Q: What chemical problem does this site pose?

A: The target, a Sigma-70 family RNA polymerase sigma factor from Actinomycetota, presents greasy helical surfaces interspersed with arginines. A binder must cover the former while accommodating the latter. All structures and binding outcomes here are computed, not measured.

Q: The target sequence is: MENVSGEAGAAVDAAAVARVAGGDAVALRELYDRYGKVIYSFAYRLTHDATLSEECVQDVFVALWRRAADFDPTRARLTTWLFVVARNRAIELGRQKARRPELREALEPVGSEPDPAELVAVADESQRMAEAMAELPEEQLVVLRLSYFDGLSHSEIAEVIGIPLGTVKGRMRLALERLRSLSDTYDLRAG

The starting 63-residue minibinder, our first baseline, is: SLTRKEKREINRPMMELLGNEVIDAYKEYEESGGSEKAKKILKFAIAIYYYALIYAILWVYDD

The predicted pose of the binder on its target:
């Protein structure tokens, strides 16, 4: 697909949000068609549950419908806004499922969309996570990149870079342990 | 259960979209001559990209 989501895409998104703020359900449907699958994919990573992920997507677009007039495209791109809302909803839905869903659902406010301070706080946490990931030892980054982005098996990685299979497995384990530590440290900021 | 390949394919649209947002924010930053406003937007896009990437990776390898 051609990269038409650049500045033209951001401008199209901002115009669509303005139409949503004016009550245009067709504009909401257009944004849902564009972003719904991406939001679902993200929510599924957090919830590991198809039903909660569908619920998260619905909640994100209900929030967009209700709060479109508050969206300021000069402060954040729409994708950033959607991602933060989706993260917060997916975490809350997962917590409700694990505790007392009927009590927690009744108390959860509809207006849990991010305000400017929440966007800054999520950005600060995410920046620290990115910096920590960049500080992984280079040999760990290499095997992680080959495995995740290039789709190579551990044995294929061992052959390509000329190291023992046990060494590839060890590097992957250490890298994943570091990423899990980062996610545990920063994922508790929901709410 | 989903294979690692299937999980990577499910994550691909999200990662491509967020990656393109970083590229677009970088282009805007360059076009502005490095303005502080464009720099903040770029930093935000990068941060969200890596946040999503970390969780995408952890999900793929969550056996």
């Amino acid at each position: 697909m051609e990269n038409v989501s650049g500045e033209a895409g951001a401008a199209v998104d901002a115009a669509a949000v303005a139409r949503v703020a004016g009550g245009d359900a067709v504009a909401l449907r257009e944004l849902y068609d564009r972003y719904g699958k991406v939001i679902y994919s993200f929510a599924y990573r957090l919830t590991h549950d198809a039903t909660l992920s569908e619920e998260c997507v619905q909640d994100v677009f209900v929030a967009l419908w209700r709060r479109a007039a508050d969206f300021d495209p000069t402060r954040a791109r729409l994708t950033t806004w959607l991602f933060v809302v989706a993260r917060n909803r997916a975490i809350e839905l997962g917590r409700q499922k694990a505790r007392r869903p009927e009590l927690r659902e009744a108390l959860e406010p509809v207006g849990s969309e991010p305000d400017p301070a929440e966007l800054v706080a999520v950005a600060d946490e995410s920046q620290r996570m990115a910096e920590a990931m960049a500080e992984l030892p280079e040999e760990q980054l290499v095997v992680l990149r080959l495995s995740y982005f290039d789709g190579l098996s551990h044995s294929e990685i061992a052959e390509v870079i000329g190291i023992p299979l046990g060494t590839v497995k060890g590097r992957m384990r250490l890298a994943l342990e570091r990423l899990r530590s980062l996610s545990d440290t920063y994922d508790l900021r929901a709410g | 259960s989903l294979t690692r390949k299937e999980k990577r394919e499910i994550n691909r649209p999200m990662m491509e979209l967020l990656g393109n947002e970083v590229i677009d924010a970088y282009k805007e930053y360059e076009e502005s001559g490095g303005s502080e406003k464009a720099k903040k937007i770029l930093k935000f896009a990068i941060a969200i990209y890596y946040y999503a990437l970390i969780y995408a990776i952890l999900w793929v390898y969550d056996d």

The first trial is P13S, in helix 1, where proline grazes target Val38. Does the variant hold on more tightly?

A: Seemingly not; its predicted grip loosens. No reliable pose emerges, so contacts cannot say why, though proline may help shape this helix.

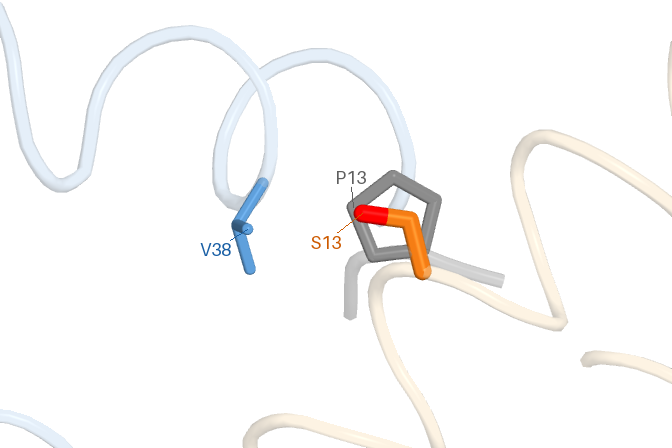
P13S overlaid on the baseline pose near target Val38, with the old side chain gray, the new orange and target residues blue. In every panel, a dashed line is a polar contact in that particular model; the text follows the consensus of the predictions, so the two can differ.

Q: In helix 2, binder Ile54 rests against target Met129, Met133 and Leu179. Summarise the consequence of I54V.

A: Essentially unaltered predicted binding, so isoleucine stays. Valine reaches the same partners, suggesting the missing carbon is dispensable.

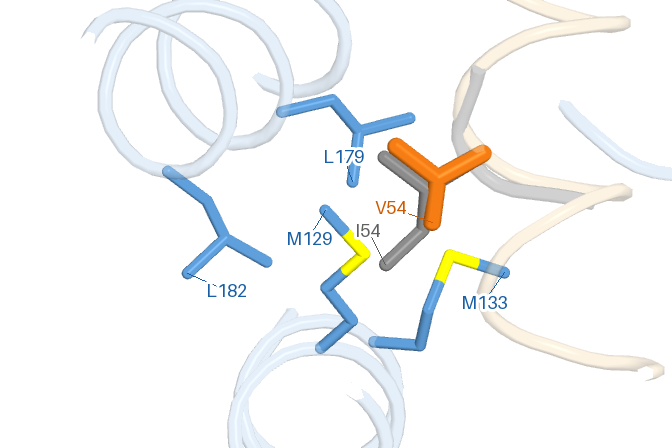
I54V with target Met129, Met133, Leu179 and Leu182.

Q: Binder Leu53 lies against target Tyr148 and Phe149. Where does L53I land relative to the baseline?

A: Below it in the predictions, with no dependable pose. Branching nearer the backbone may fit those rings poorly.

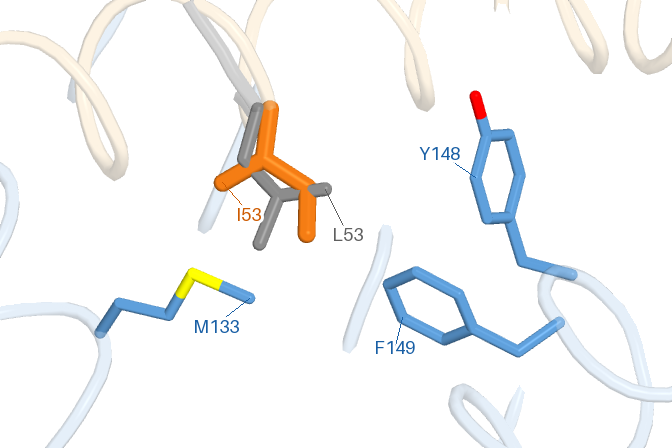
L53I with target Met133, Tyr148 and Phe149.

Q: Binder Glu31 sits near the like-charged target Glu7, and binder Leu58 meets target Leu179 and Arg180. Is E31P with L58G worth pursuing?

A: No, it is predicted to bind far worse, and its placement is uncertain. Both mutations could destabilise helices, and glycine removes a packing side chain, but their effects cannot be separated.

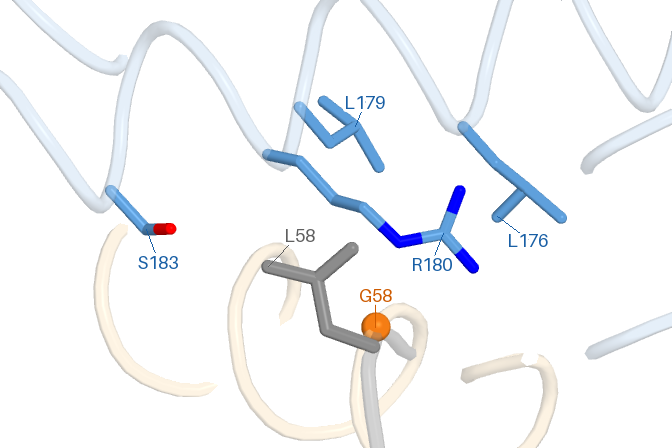
L58G overlaid on the baseline pose near target Leu179 and Arg180.

Q: Binder Ala47 nestles against target Ser126 and Gln127. How would binding shift with A47K?

A: It would likely weaken, according to the model. No trustworthy pose results; lysine may be too bulky here.

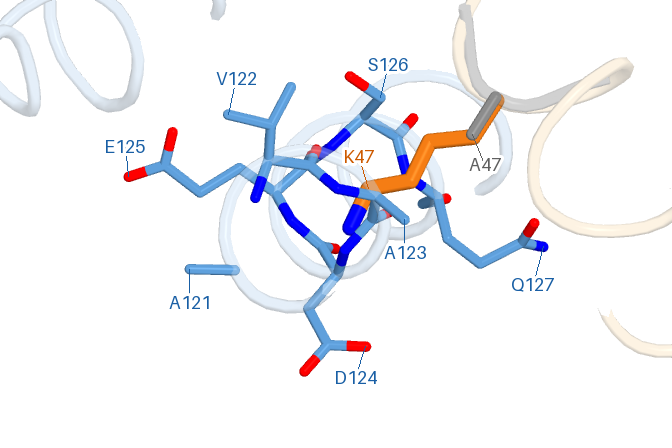
A47K overlaid on the baseline pose near target Ala123, Ser126 and Gln127.

Q: Binder Ile10 only brushes target Ser41. Does I10F tighten or loosen the modelled complex?

A: Neither; it is about unchanged, and isoleucine stays. Phenylalanine reaches target Tyr40, Ser41 and Arg45, but packing on target Arg77 and Thr79 thins elsewhere, perhaps cancelling the gain.

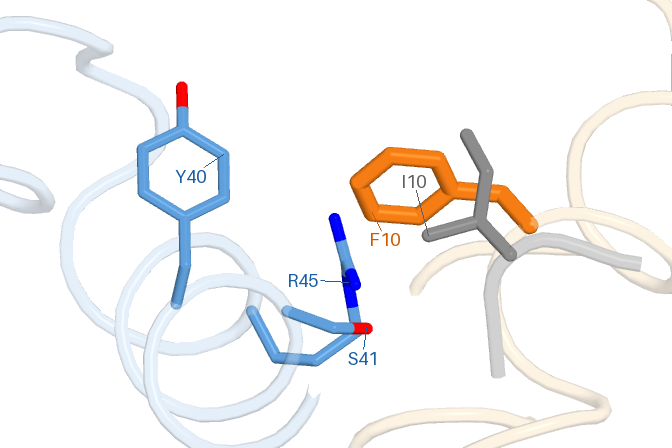
I10F with target Tyr40, Ser41 and Arg45.

Q: This trial pairs L53I with Y61Q. Binder Tyr61 hydrogen-bonds to target Ser147 and the Tyr148 backbone, and contacts target Tyr148, Met172 and Leu176. Does the variant hold on more tightly?

A: Seemingly not; its predicted grip loosens greatly, leaving no reliable pose. L53I alone costs less, so losing tyrosine's ring and hydroxyl probably adds damage.

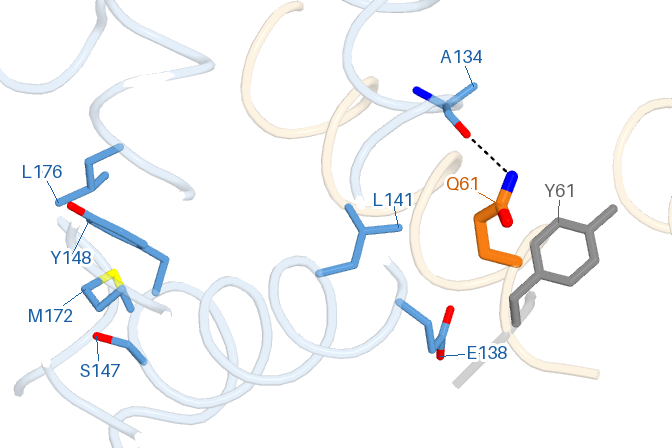
Y61Q with target Ser147, Tyr148, Met172 and Leu176.

Q: Binder Phe44 touches target Thr80 and Ala123. Binder Tyr51 meets target Phe42, Ser126 and Met129 and hydrogen-bonds to Arg87. Summarise F44W with Y51I.

A: Roughly unaltered predicted binding; neither is kept. Tryptophan shifts to target Val120, while isoleucine retains target Phe42 and Ser126. The hydrogen bond seems dispensable, although one mutation could be offsetting the other.

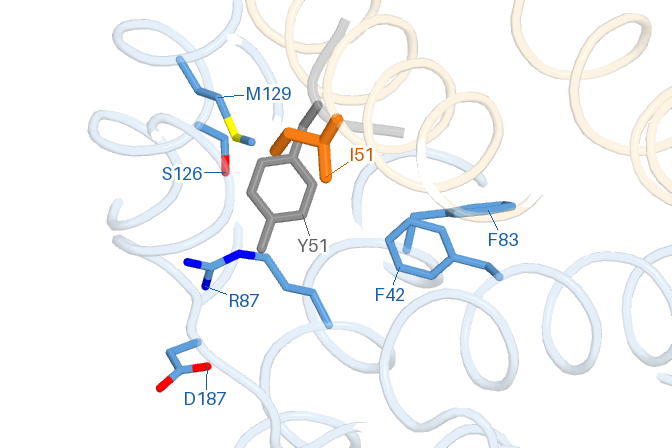
Y51I with target Phe42, Arg87, Ser126 and Met129.

Q: Binder Tyr55, in helix 2, contacts target Leu46 and Ser183. Where does Y55L land?

A: Far above the baseline in predicted binding, so it becomes the new baseline. Leucine keeps target Leu46 and gives up Ser183, while binder Met14 gains target Ser41. A smaller, wholly nonpolar side chain probably fits this greasy spot better.

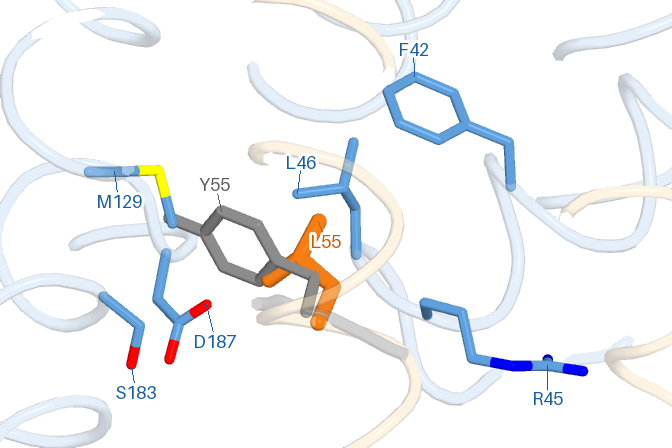
Y55L with target Phe42, Leu46 and Ser183.

Q: Binder Glu21, in helix 1, forms a salt bridge with target Arg77 and a hydrogen bond with Thr79. Is E21D worth pursuing?

A: No, it is predicted to bind worse. Both interactions survive, so they don't explain the drop; the shorter side chain may make them with poorer geometry.

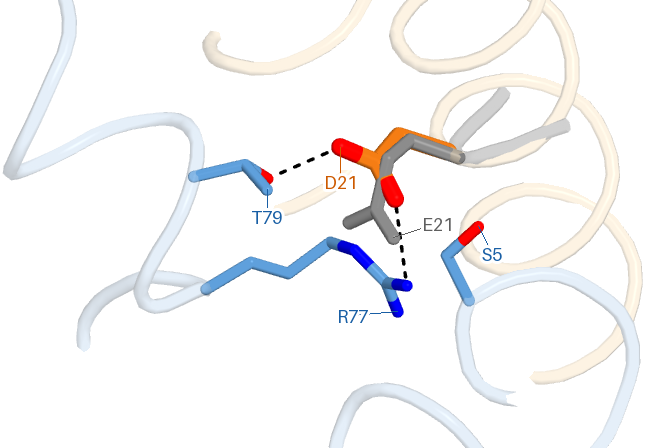
E21D with target Ser5, Arg77 and Thr79.

Q: Binder Ile41, in helix 2, leans on target loop residues Arg75 and Arg77. How would binding shift with E21D plus I41K?

A: It is expected to weaken greatly. Aspartate keeps its partners, while lysine hydrogen-bonds to the target's Pro73 backbone and touches Thr74, Arg75 and Ala76. The drop exceeds that of E21D alone, so lysine seems harmful in this combination, perhaps through the nearby arginines' charge.

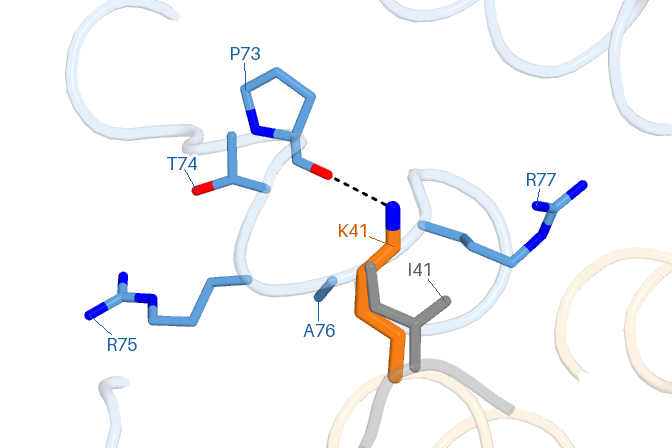
I41K with target Pro73 through Arg77.

Q: E21L puts a nonpolar side chain where glutamate engages target Arg77 and Thr79. Does it tighten or loosen the modelled complex?

A: It loosens it greatly. Leucine still touches target Thr79 but makes neither the salt bridge nor the hydrogen bond, a likely cost at this polar site.

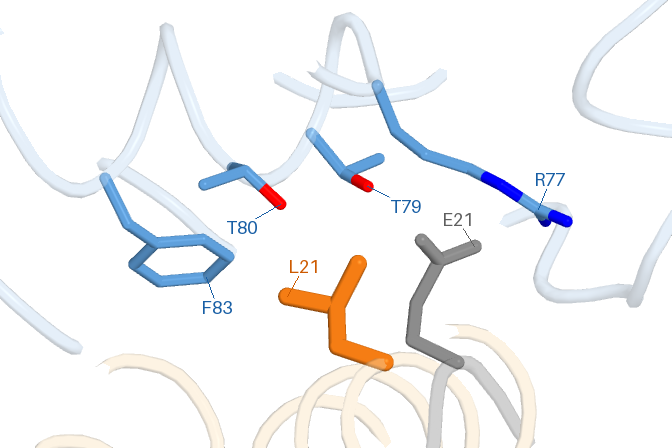
E21L with target Arg77, Thr79, Thr80 and Phe83.

Q: Binder Ala45 just skims target Thr80. Does A45S hold on more tightly?

A: Seemingly not; its predicted grip loosens. Serine only grazes target Arg77 and Thr80, which explains little. Its weaker preference for helices may matter.

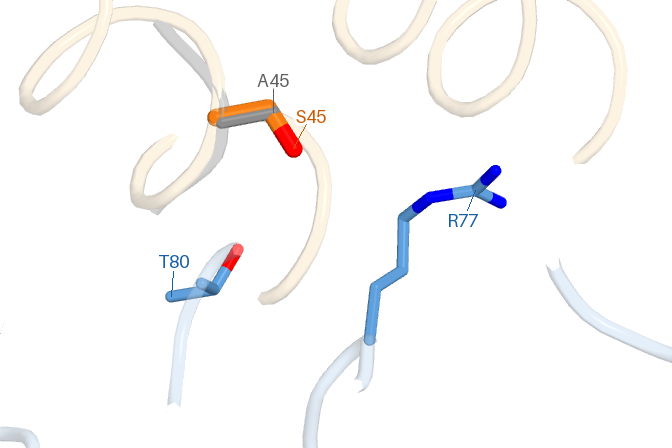
A45S with target Arg77 and Thr80.

Q: E21A trims the side chain that reaches target Arg77 and Thr79. What is the consequence?

A: Reduced predicted binding. Alanine scarcely reaches either partner. Together with aspartate and leucine, this suggests the position needs both glutamate's charge and its length.

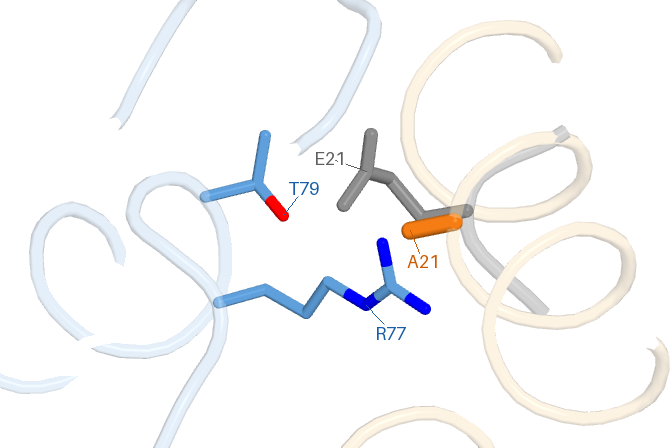
E21A with target Arg77 and Thr79.

Q: Binder Asn11, in helix 1, hydrogen-bonds to target Arg45 and Tyr148, and binder Ile41 still meets target Arg75 and Arg77. Where does N11D with I41K land?

A: Above the baseline in the predictions, and both mutations carry forward. Aspartate trades those hydrogen bonds for a salt bridge with target Arg45; lysine bonds to the target's Pro73 backbone and touches Arg75 and Ala76. The charge pairing plausibly helps, but neither mutation is tested alone, so neither takes the credit.

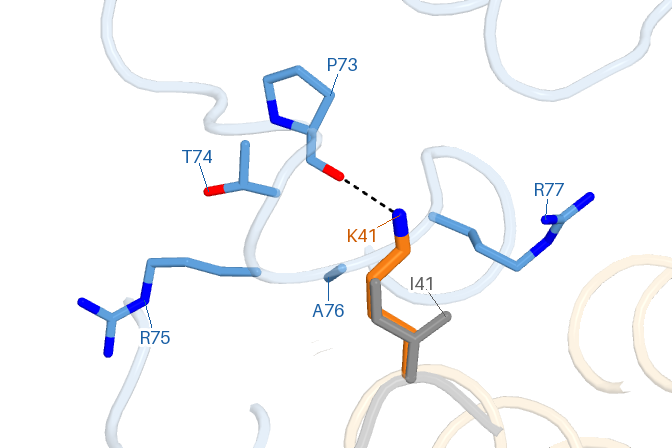
I41K with target Pro73, Arg75, Ala76 and Arg77.

Q: Binder Trp59 lies against target Arg45. Is W59M worth pursuing?

A: No, it is predicted to bind worse. Yet methionine touches target Tyr44, Arg45 and His48, and binder Asp62 gains a salt bridge with target Arg180. A broad aromatic face against arginine may be worth more than these additions.

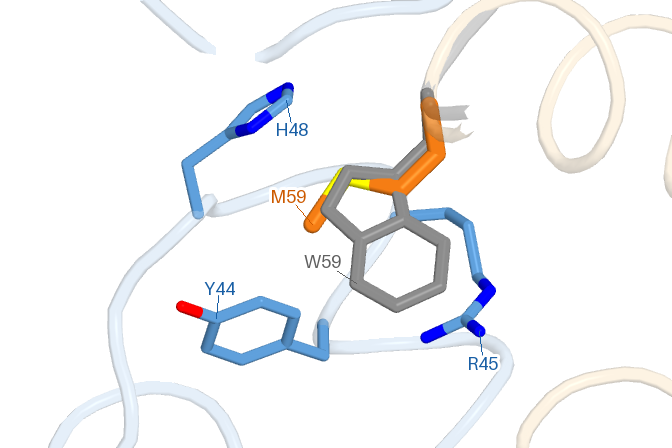
W59M with target Tyr44, Arg45 and His48.

Q: Which design comes out best overall?

A: The one carrying N11D, I41K and Y55L, predicted to bind far better than the start, with a confidently modelled interface: SLTRKEKREIDRPMMELLGNEVIDAYKEYEESGGSEKAKKKLKFAIAIYYYALILAILWVYDD

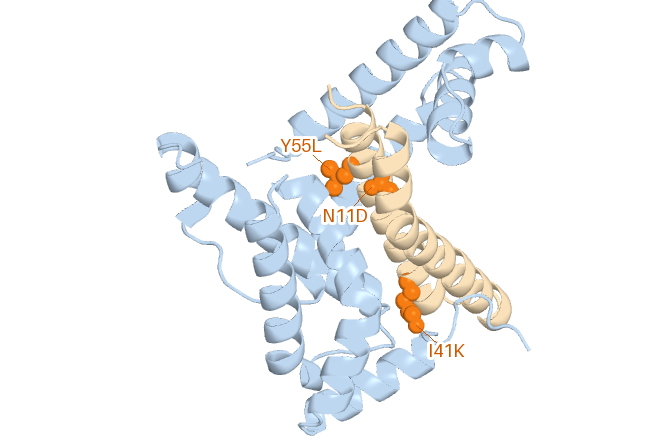
The final complex, with the target pale blue, the binder pale orange and side chains that differ from the start as orange spheres.

Q: What does this target want from a binder?

A: The predictions favor a largely nonpolar helix 2. Binder Leu53 covers target Tyr148 and Phe149, while binder Ile54, Ile57 and Leu58 gather around target Leu179. The clearest gain is leucine rather than tyrosine at position 55, against target Leu46. Aromatic side chains are preferred at binder positions 59 and 61, and alanine at 45 and 47. Valine at 54 and phenylalanine at 10 are tolerated.

On helix 1, they favor acids facing target arginines: Glu21 for Arg77 and, in combination with binder Lys41, Asp11 for Arg45. They disfavor shortening or neutralising binder Glu21, isoleucine at 53, lysine at 47, serine at 13 or 45, and the pairing of proline at 31 with glycine at 58. Extra contacts alone do not ensure better predicted binding.